# Designing a minibinder against a clostridial helix-turn-helix protein

The target is a helix-turn-helix domain-containing protein from Clostridia, possibly just one domain of it. Its site combines nonpolar and polar side chains from several helices and adjoining loops.

Target sequence: MDAAGLGNRIHEVRRRAGISSDKLAELCDVGAVHIRKIESGSKVPSIQLFTRICNALQISPHYLLQDSLNGEITQG

Starting binder, 82 residues: QNEEEELMKLSKAEGDEVIKDPKLVASLDKISARLEKMVEELGLEPSRKSKKIVFLKLYPIVPEKEKIVVKFVLHYLLAIYQ

All structures and outcomes here come from computation, not from laboratory measurement. Each design makes replacements in the current lead, initially the starting binder, and is compared with it.

## V25A, D29F, F72Q

Q: In binder helix 3, Val25 and Asp29 contact target Gln48, while helix 5's Phe72 rests on target Ile47, Phe50, Thr51 and Pro61. What do V25A, D29F and F72Q do?

A: The modelled interaction gets far weaker, with no reliable placement of the binder. Polar glutamine probably suits this largely nonpolar patch poorly, though all three replacements may contribute.

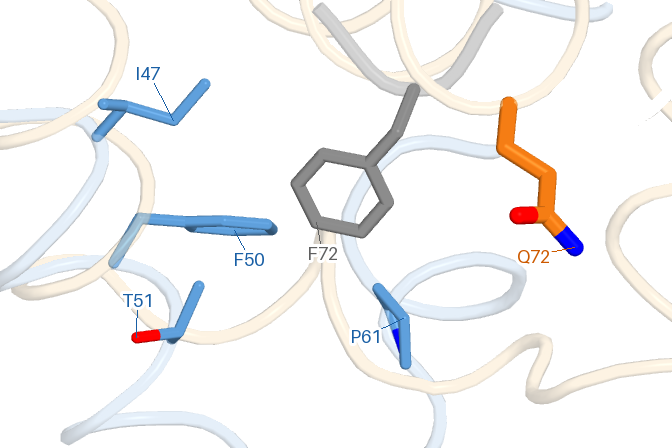
F72Q overlaid on the earlier pose by target Ile47, Phe50, Thr51 and Pro61, with the old side chain gray, the new orange and the target blue. Only one of the repeated predictions is pictured each time, with dashes for its possible hydrogen bonds; the description keeps to bonds found in a majority of the models.

## S11D, K12Y, A79Y

Q: Binder loop residue Ser11 grazes target His62, helix 2's Lys12 lies against Ser60 and His62, and helix 5's Ala79 brushes the target's N-terminus, Leu65 and Ser68. How do S11D, K12Y and A79Y fare?

A: This design is predicted to bind far worse. Binder Tyr12 adds target Tyr63, while Tyr79 meets target Leu6, Leu65 and Ser68 and hydrogen-bonds to Leu6's backbone. These gains leave the decline unexplained.

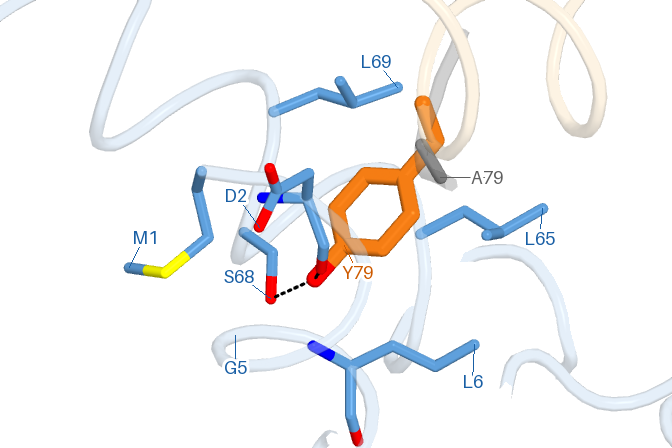
A79Y among target Leu6, Leu65 and Ser68.

## L10F, L28F, Y76I

Q: Binder loop residue Leu10 skims target His62, and helix 3's Leu28 touches Ile47. Helix 5's Tyr76 covers target Pro45, Ser46, Ile47 and Phe50, hydrogen-bonding to Pro45's backbone. What follows L10F, L28F and Y76I?

A: Predicted binding is much worse, and the binder shifts. Both new phenylalanines find contacts, but Ile76 loses target Pro45 and Ser46. A short, branched side chain likely cannot span what the ring covers.

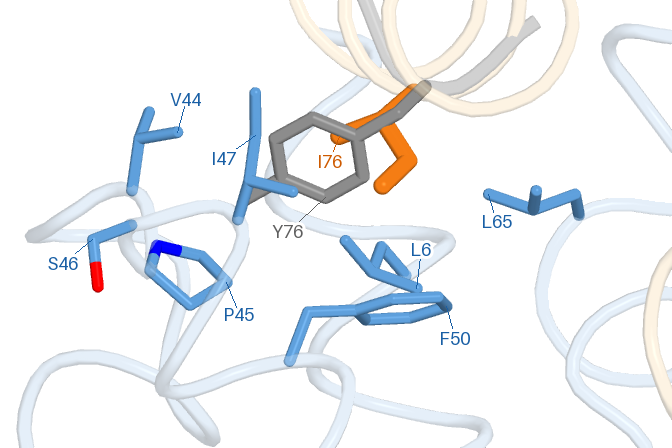
Y76I beside target Pro45, Ser46, Ile47 and Phe50.

## S11T, K52E, A79Y

Q: Binder Ser11, Lys52 (helix 4) and Ala79 make only glancing contacts, including target His62, Glu72 and Leu65 respectively. What about S11T, K52E and A79Y?

A: The modelled interaction weakens. Binder positions 11 and 52 disengage, while Tyr79 hydrogen-bonds to target Arg9 and meets Asp2, Leu65 and Ser68. The binder moves, perhaps to accommodate the ring.

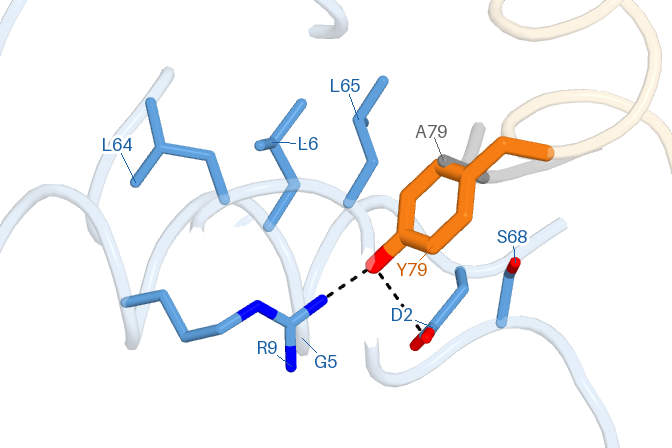
A79Y near target Asp2, Arg9 and Leu65.

## L10V, K12Y, F72L

Q: Binder Leu10 and Lys12 border target His62, and Phe72 covers the target patch around Phe50. How do L10V, K12Y and F72L compare?

A: The design is predicted to bind worse. In a shifted pose, Val10 forms backbone hydrogen bonds with the target's tail and Tyr12 reaches target Tyr63. However, Leu72 retains only target Pro61, and binder Asp16 loses its hydrogen bond to target Ser60. The central losses probably outweigh the peripheral gains.

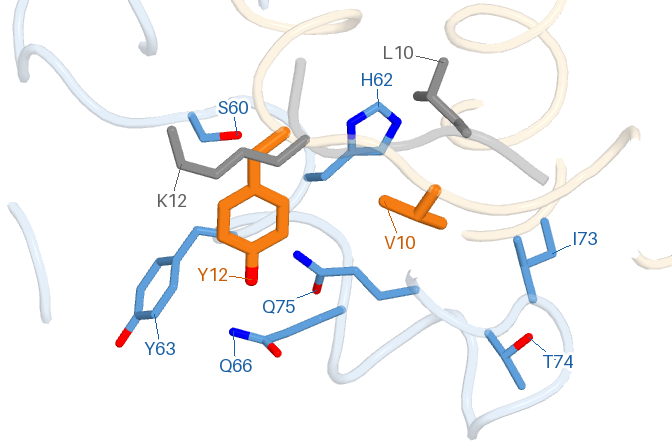
K12Y and L10V by target Ser60, His62, Tyr63 and Gln75.

## Y76F, L78V, I80N

Q: Along binder helix 5, Tyr76 hydrogen-bonds to target Pro45, Leu78 grazes target Met1 and Ser68, and Ile80 leans on target Val44. What comes of Y76F, L78V and I80N?

A: A far weaker modelled interaction results. Binder Phe76 loses target Pro45, Val78 has no lasting partner, and Asn80 stays against target Val44. Placing an amide on that nonpolar side chain may be costly, but its effect is not isolated.

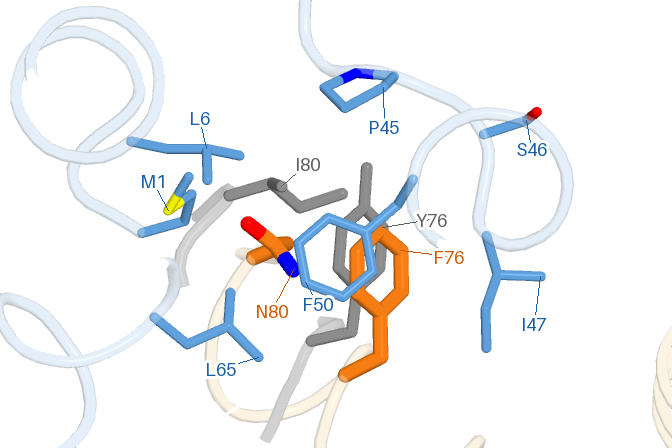
Y76F and I80N near target Pro45, Ile47 and Phe50.

## L10G, L78R, Y81W

Q: Binder Leu10 brushes target His62, while Leu78 and loop residue Tyr81 lightly touch target Met1. What happens with L10G, L78R and Y81W?

A: Binding is predicted to be far worse. None of the new residues holds a target contact, and target Gln48 trades its hydrogen bond with binder Val25 for one with Asp29. These small changes hardly explain the drop.

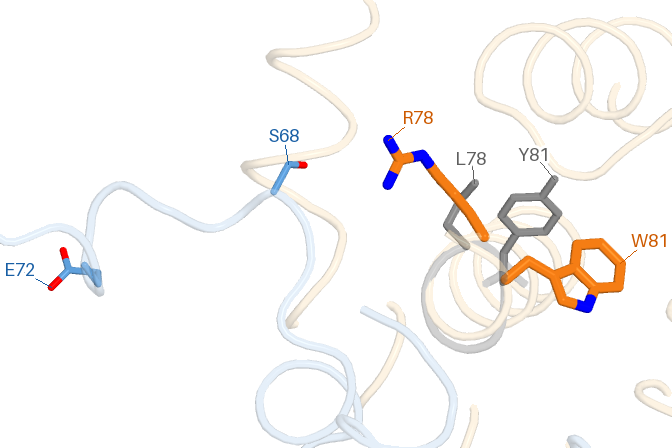
L78R and Y81W with target Ser68 and Glu72.

## V25I, R48K, Y76F

Q: Binder Val25 makes a backbone hydrogen bond to target Gln48, helix 4's Arg48 skims target Met1, and Tyr76 hydrogen-bonds to target Pro45. How do V25I, R48K and Y76F fare?

A: The modelled interaction gets stronger, and this becomes the current lead. Binder Ile25 and Lys48 preserve the earlier contacts, and Phe76 covers target Pro45, Ser46, Ile47 and Phe50 without the hydrogen bond. The ring seems to matter more than the hydroxyl, though the source of the gain is unclear.

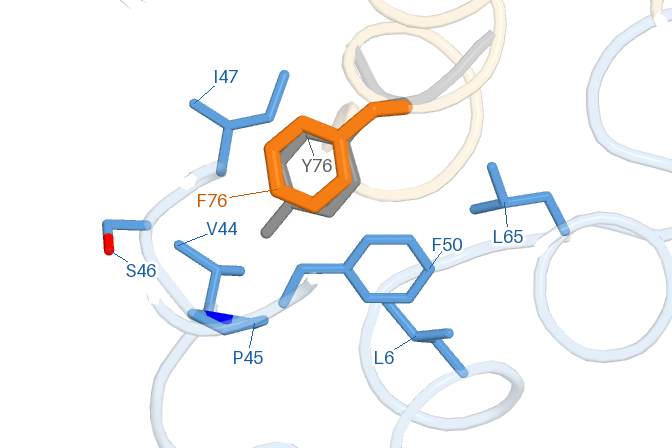
Y76F against target Pro45, Ser46, Ile47 and Phe50.

## S32K, E36K, K49R

Q: Binder Ser32 and Glu36 (helix 3) and Lys49 (helix 4) have no persistent target contacts. What do S32K, E36K and K49R do?

A: The design is predicted to bind much worse, and no dependable complex emerges. Added positive charge might disturb the binder's helices or its approach to the target.

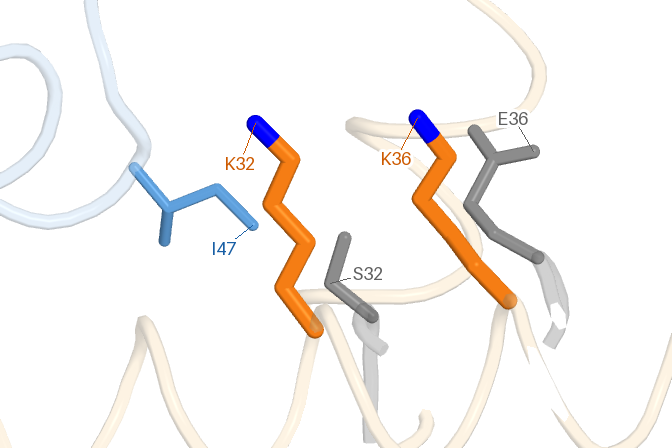
S32K and E36K with target Ile47.

## L10F, F72Y, L78A

Q: In the current lead, Leu10 grazes target His62, Phe72 covers the target's Phe50 patch, and Leu78 rests on target Ser68 and Leu69. What follows L10F, F72Y and L78A?

A: The modelled interaction weakens sharply, leaving the binder's position uncertain. Burying a hydroxyl at position 72 may be unfavorable, as may shortening Leu78.

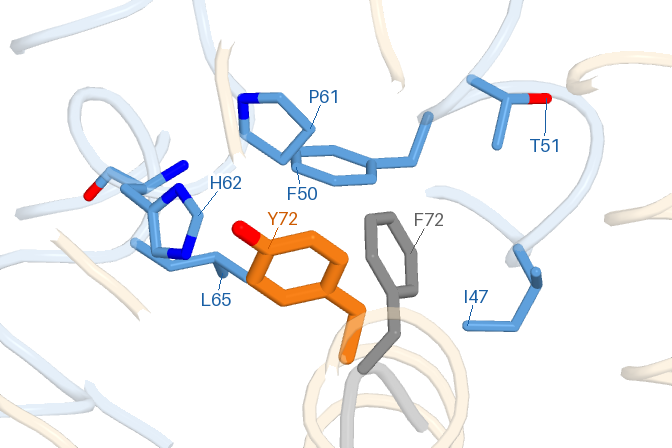
F72Y among target Ile47, Phe50, Thr51 and Pro61.

## Q1N, G15A, H75Q

Q: Binder Gln1 has no regular target partner, helix 2's Gly15 just reaches target Pro61, and helix 5's His75 hydrogen-bonds to target Ser68 and touches Leu69. What about Q1N, G15A and H75Q?

A: This design is predicted to bind better and becomes the current lead. Binder Ala15 settles against target Pro61 and His62, Asn1 stays free, and Gln75 merely brushes target Leu65. Alanine's methyl plausibly fills a gap and steadies the helix, although it cannot take sole credit.

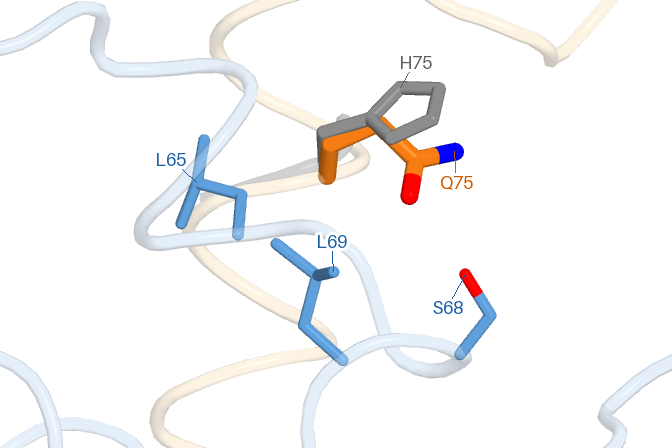
H75Q beside target Leu65, Ser68 and Leu69.

## D16G, L28A, A79D

Q: Binder Asp16 (helix 2) hydrogen-bonds to target Ser60, Leu28 rests on target Ile47, and Ala79 skims the target's N-terminus and Leu65. How do D16G, L28A and A79D compare?

A: The modelled interaction is far weaker. Binder Asp79 gains a salt bridge to target Arg9, but Gly16 makes no lasting contact, and target Ile47 loses binder Phe72 and most of its contact with position 28. Uncovering Ile47 and losing the Ser60 bond likely outweigh the gain.

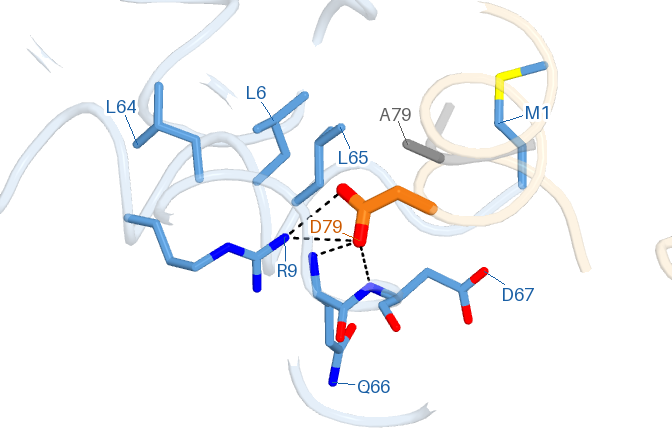
A79D near target Arg9, Leu65, Gln66 and Asp67.

## S11Y, D29N, F76Q

Q: Binder Ser11 brushes target His62, Asp29 meets target Gln48, and Phe76 spans target Pro45, Ser46, Ile47 and Phe50. What comes of S11Y, D29N and F76Q?

A: Much worse binding is predicted, with no trustworthy pose. Exchanging the ring at 76 for a flexible amide is a likely contributor.

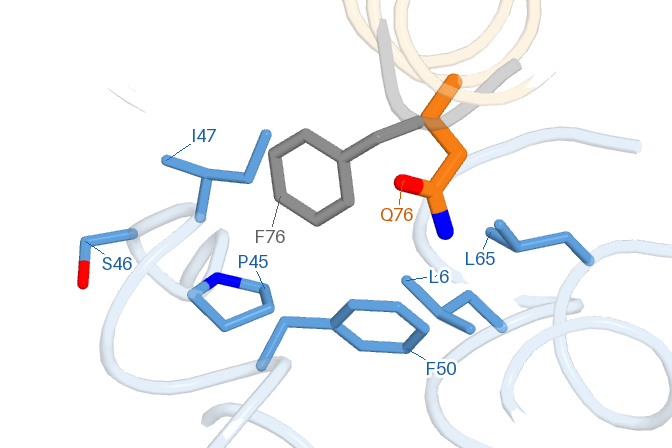
F76Q overlaid on the earlier pose by target Pro45, Ile47 and Phe50.

## K9N, V73R, Y81K

Q: Binder loop residue Lys9 lacks a stable target contact, helix 5's Val73 touches target Ile47, and Tyr81 grazes target Asp2 and Ala3. What do K9N, V73R and Y81K do?

A: The modelled interaction gets weaker. Binder Asn9 remains free, Lys81 meets target Met1 and Asp2, and Arg73 stays on target Ile47, whose hydrocarbon surface probably prefers an uncharged neighbor.

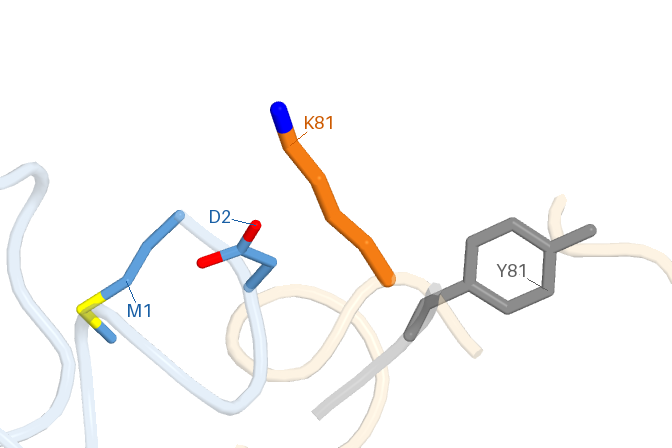
Y81K beside target Met1 and Asp2.

## K12L, A79L, Y81D

Q: Binder Lys12 lies along target Ser60 and His62, while Ala79 and Tyr81 skim the target's N-terminus. What happens with K12L, A79L and Y81D?

A: The design is expected to bind worse. Binder Leu79 engages target Met1, Leu6, Leu65 and Ser68, but Leu12 loses target Ser60, Phe76 loses target Pro45, and Asp81 disengages. Bulk at 79 may unsettle the ring one helical turn away.

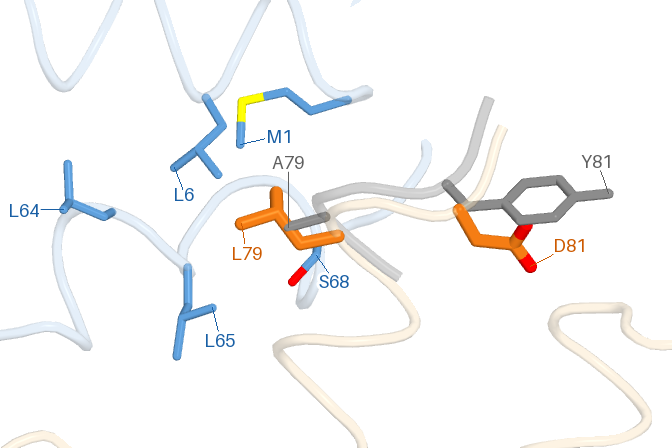
A79L and Y81D with target Met1, Leu6, Leu65 and Ser68.

## A15V, I25M, F76S

Q: Binder Ala15 touches target Pro61 and His62, Ile25 bonds through its backbone to target Gln48, and Phe76 reaches from target Pro45 to Phe50. How do A15V, I25M and F76S fare?

A: The modelled interaction becomes far weaker, and the binder cannot be placed reliably. Serine probably leaves nonpolar surface uncovered, and valine may crowd position 15.

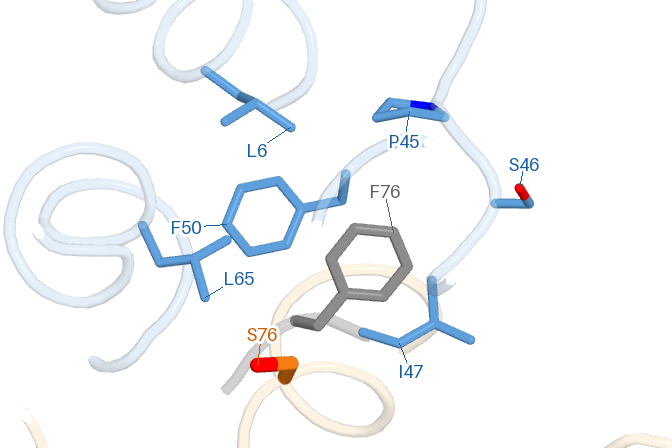
F76S near target Pro45, Ser46, Ile47 and Phe50.

## What the target wants

The best design carries V25I, R48K, Y76F, Q1N, G15A and H75Q, and is predicted to bind better than the start, with a confidently modelled interface.

Final sequence: NNEEEELMKLSKAEADEVIKDPKLIASLDKISARLEKMVEELGLEPSKKSKKIVFLKLYPIVPEKEKIVVKFVLQFLLAIYQ

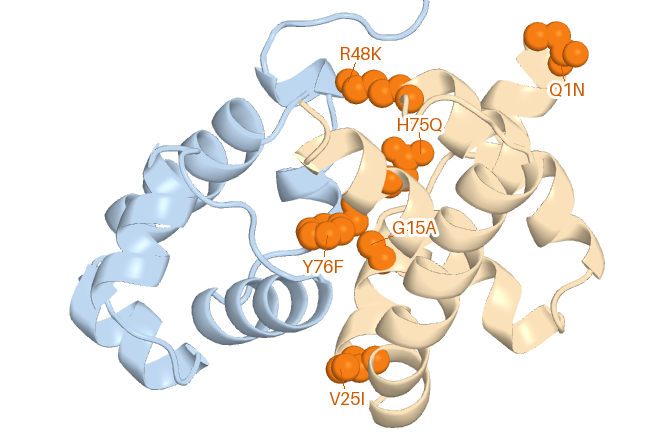
The final complex, with the target pale blue, the binder pale orange and side chains that differ from the start as orange spheres.

The predictions favor phenylalanines at binder positions 72 and 76, covering target Ile47 and Phe50. Nonpolar neighbors complete the patch: Leu28 and Val73 on target Ile47, Ile80 on target Val44, and Ile19 on target Thr51, Asn55 and Pro61. At the rim, the favored binder places small Ala15 against target Pro61 and His62, Lys12 and hydrogen-bonding Asp16 at target Ser60, and Ile25 and Asp29 at target Gln48.

Because replacements come in groups, lessons about single positions remain inferences. The predictions disfavor designs that shrink or add polarity to binder Phe72, remove the ring at 76, put polar residues at 73 or 80, enlarge Ala79, or add positive charge to helix 3. They favor keeping the nonpolar center covered over collecting extra contacts at its edges.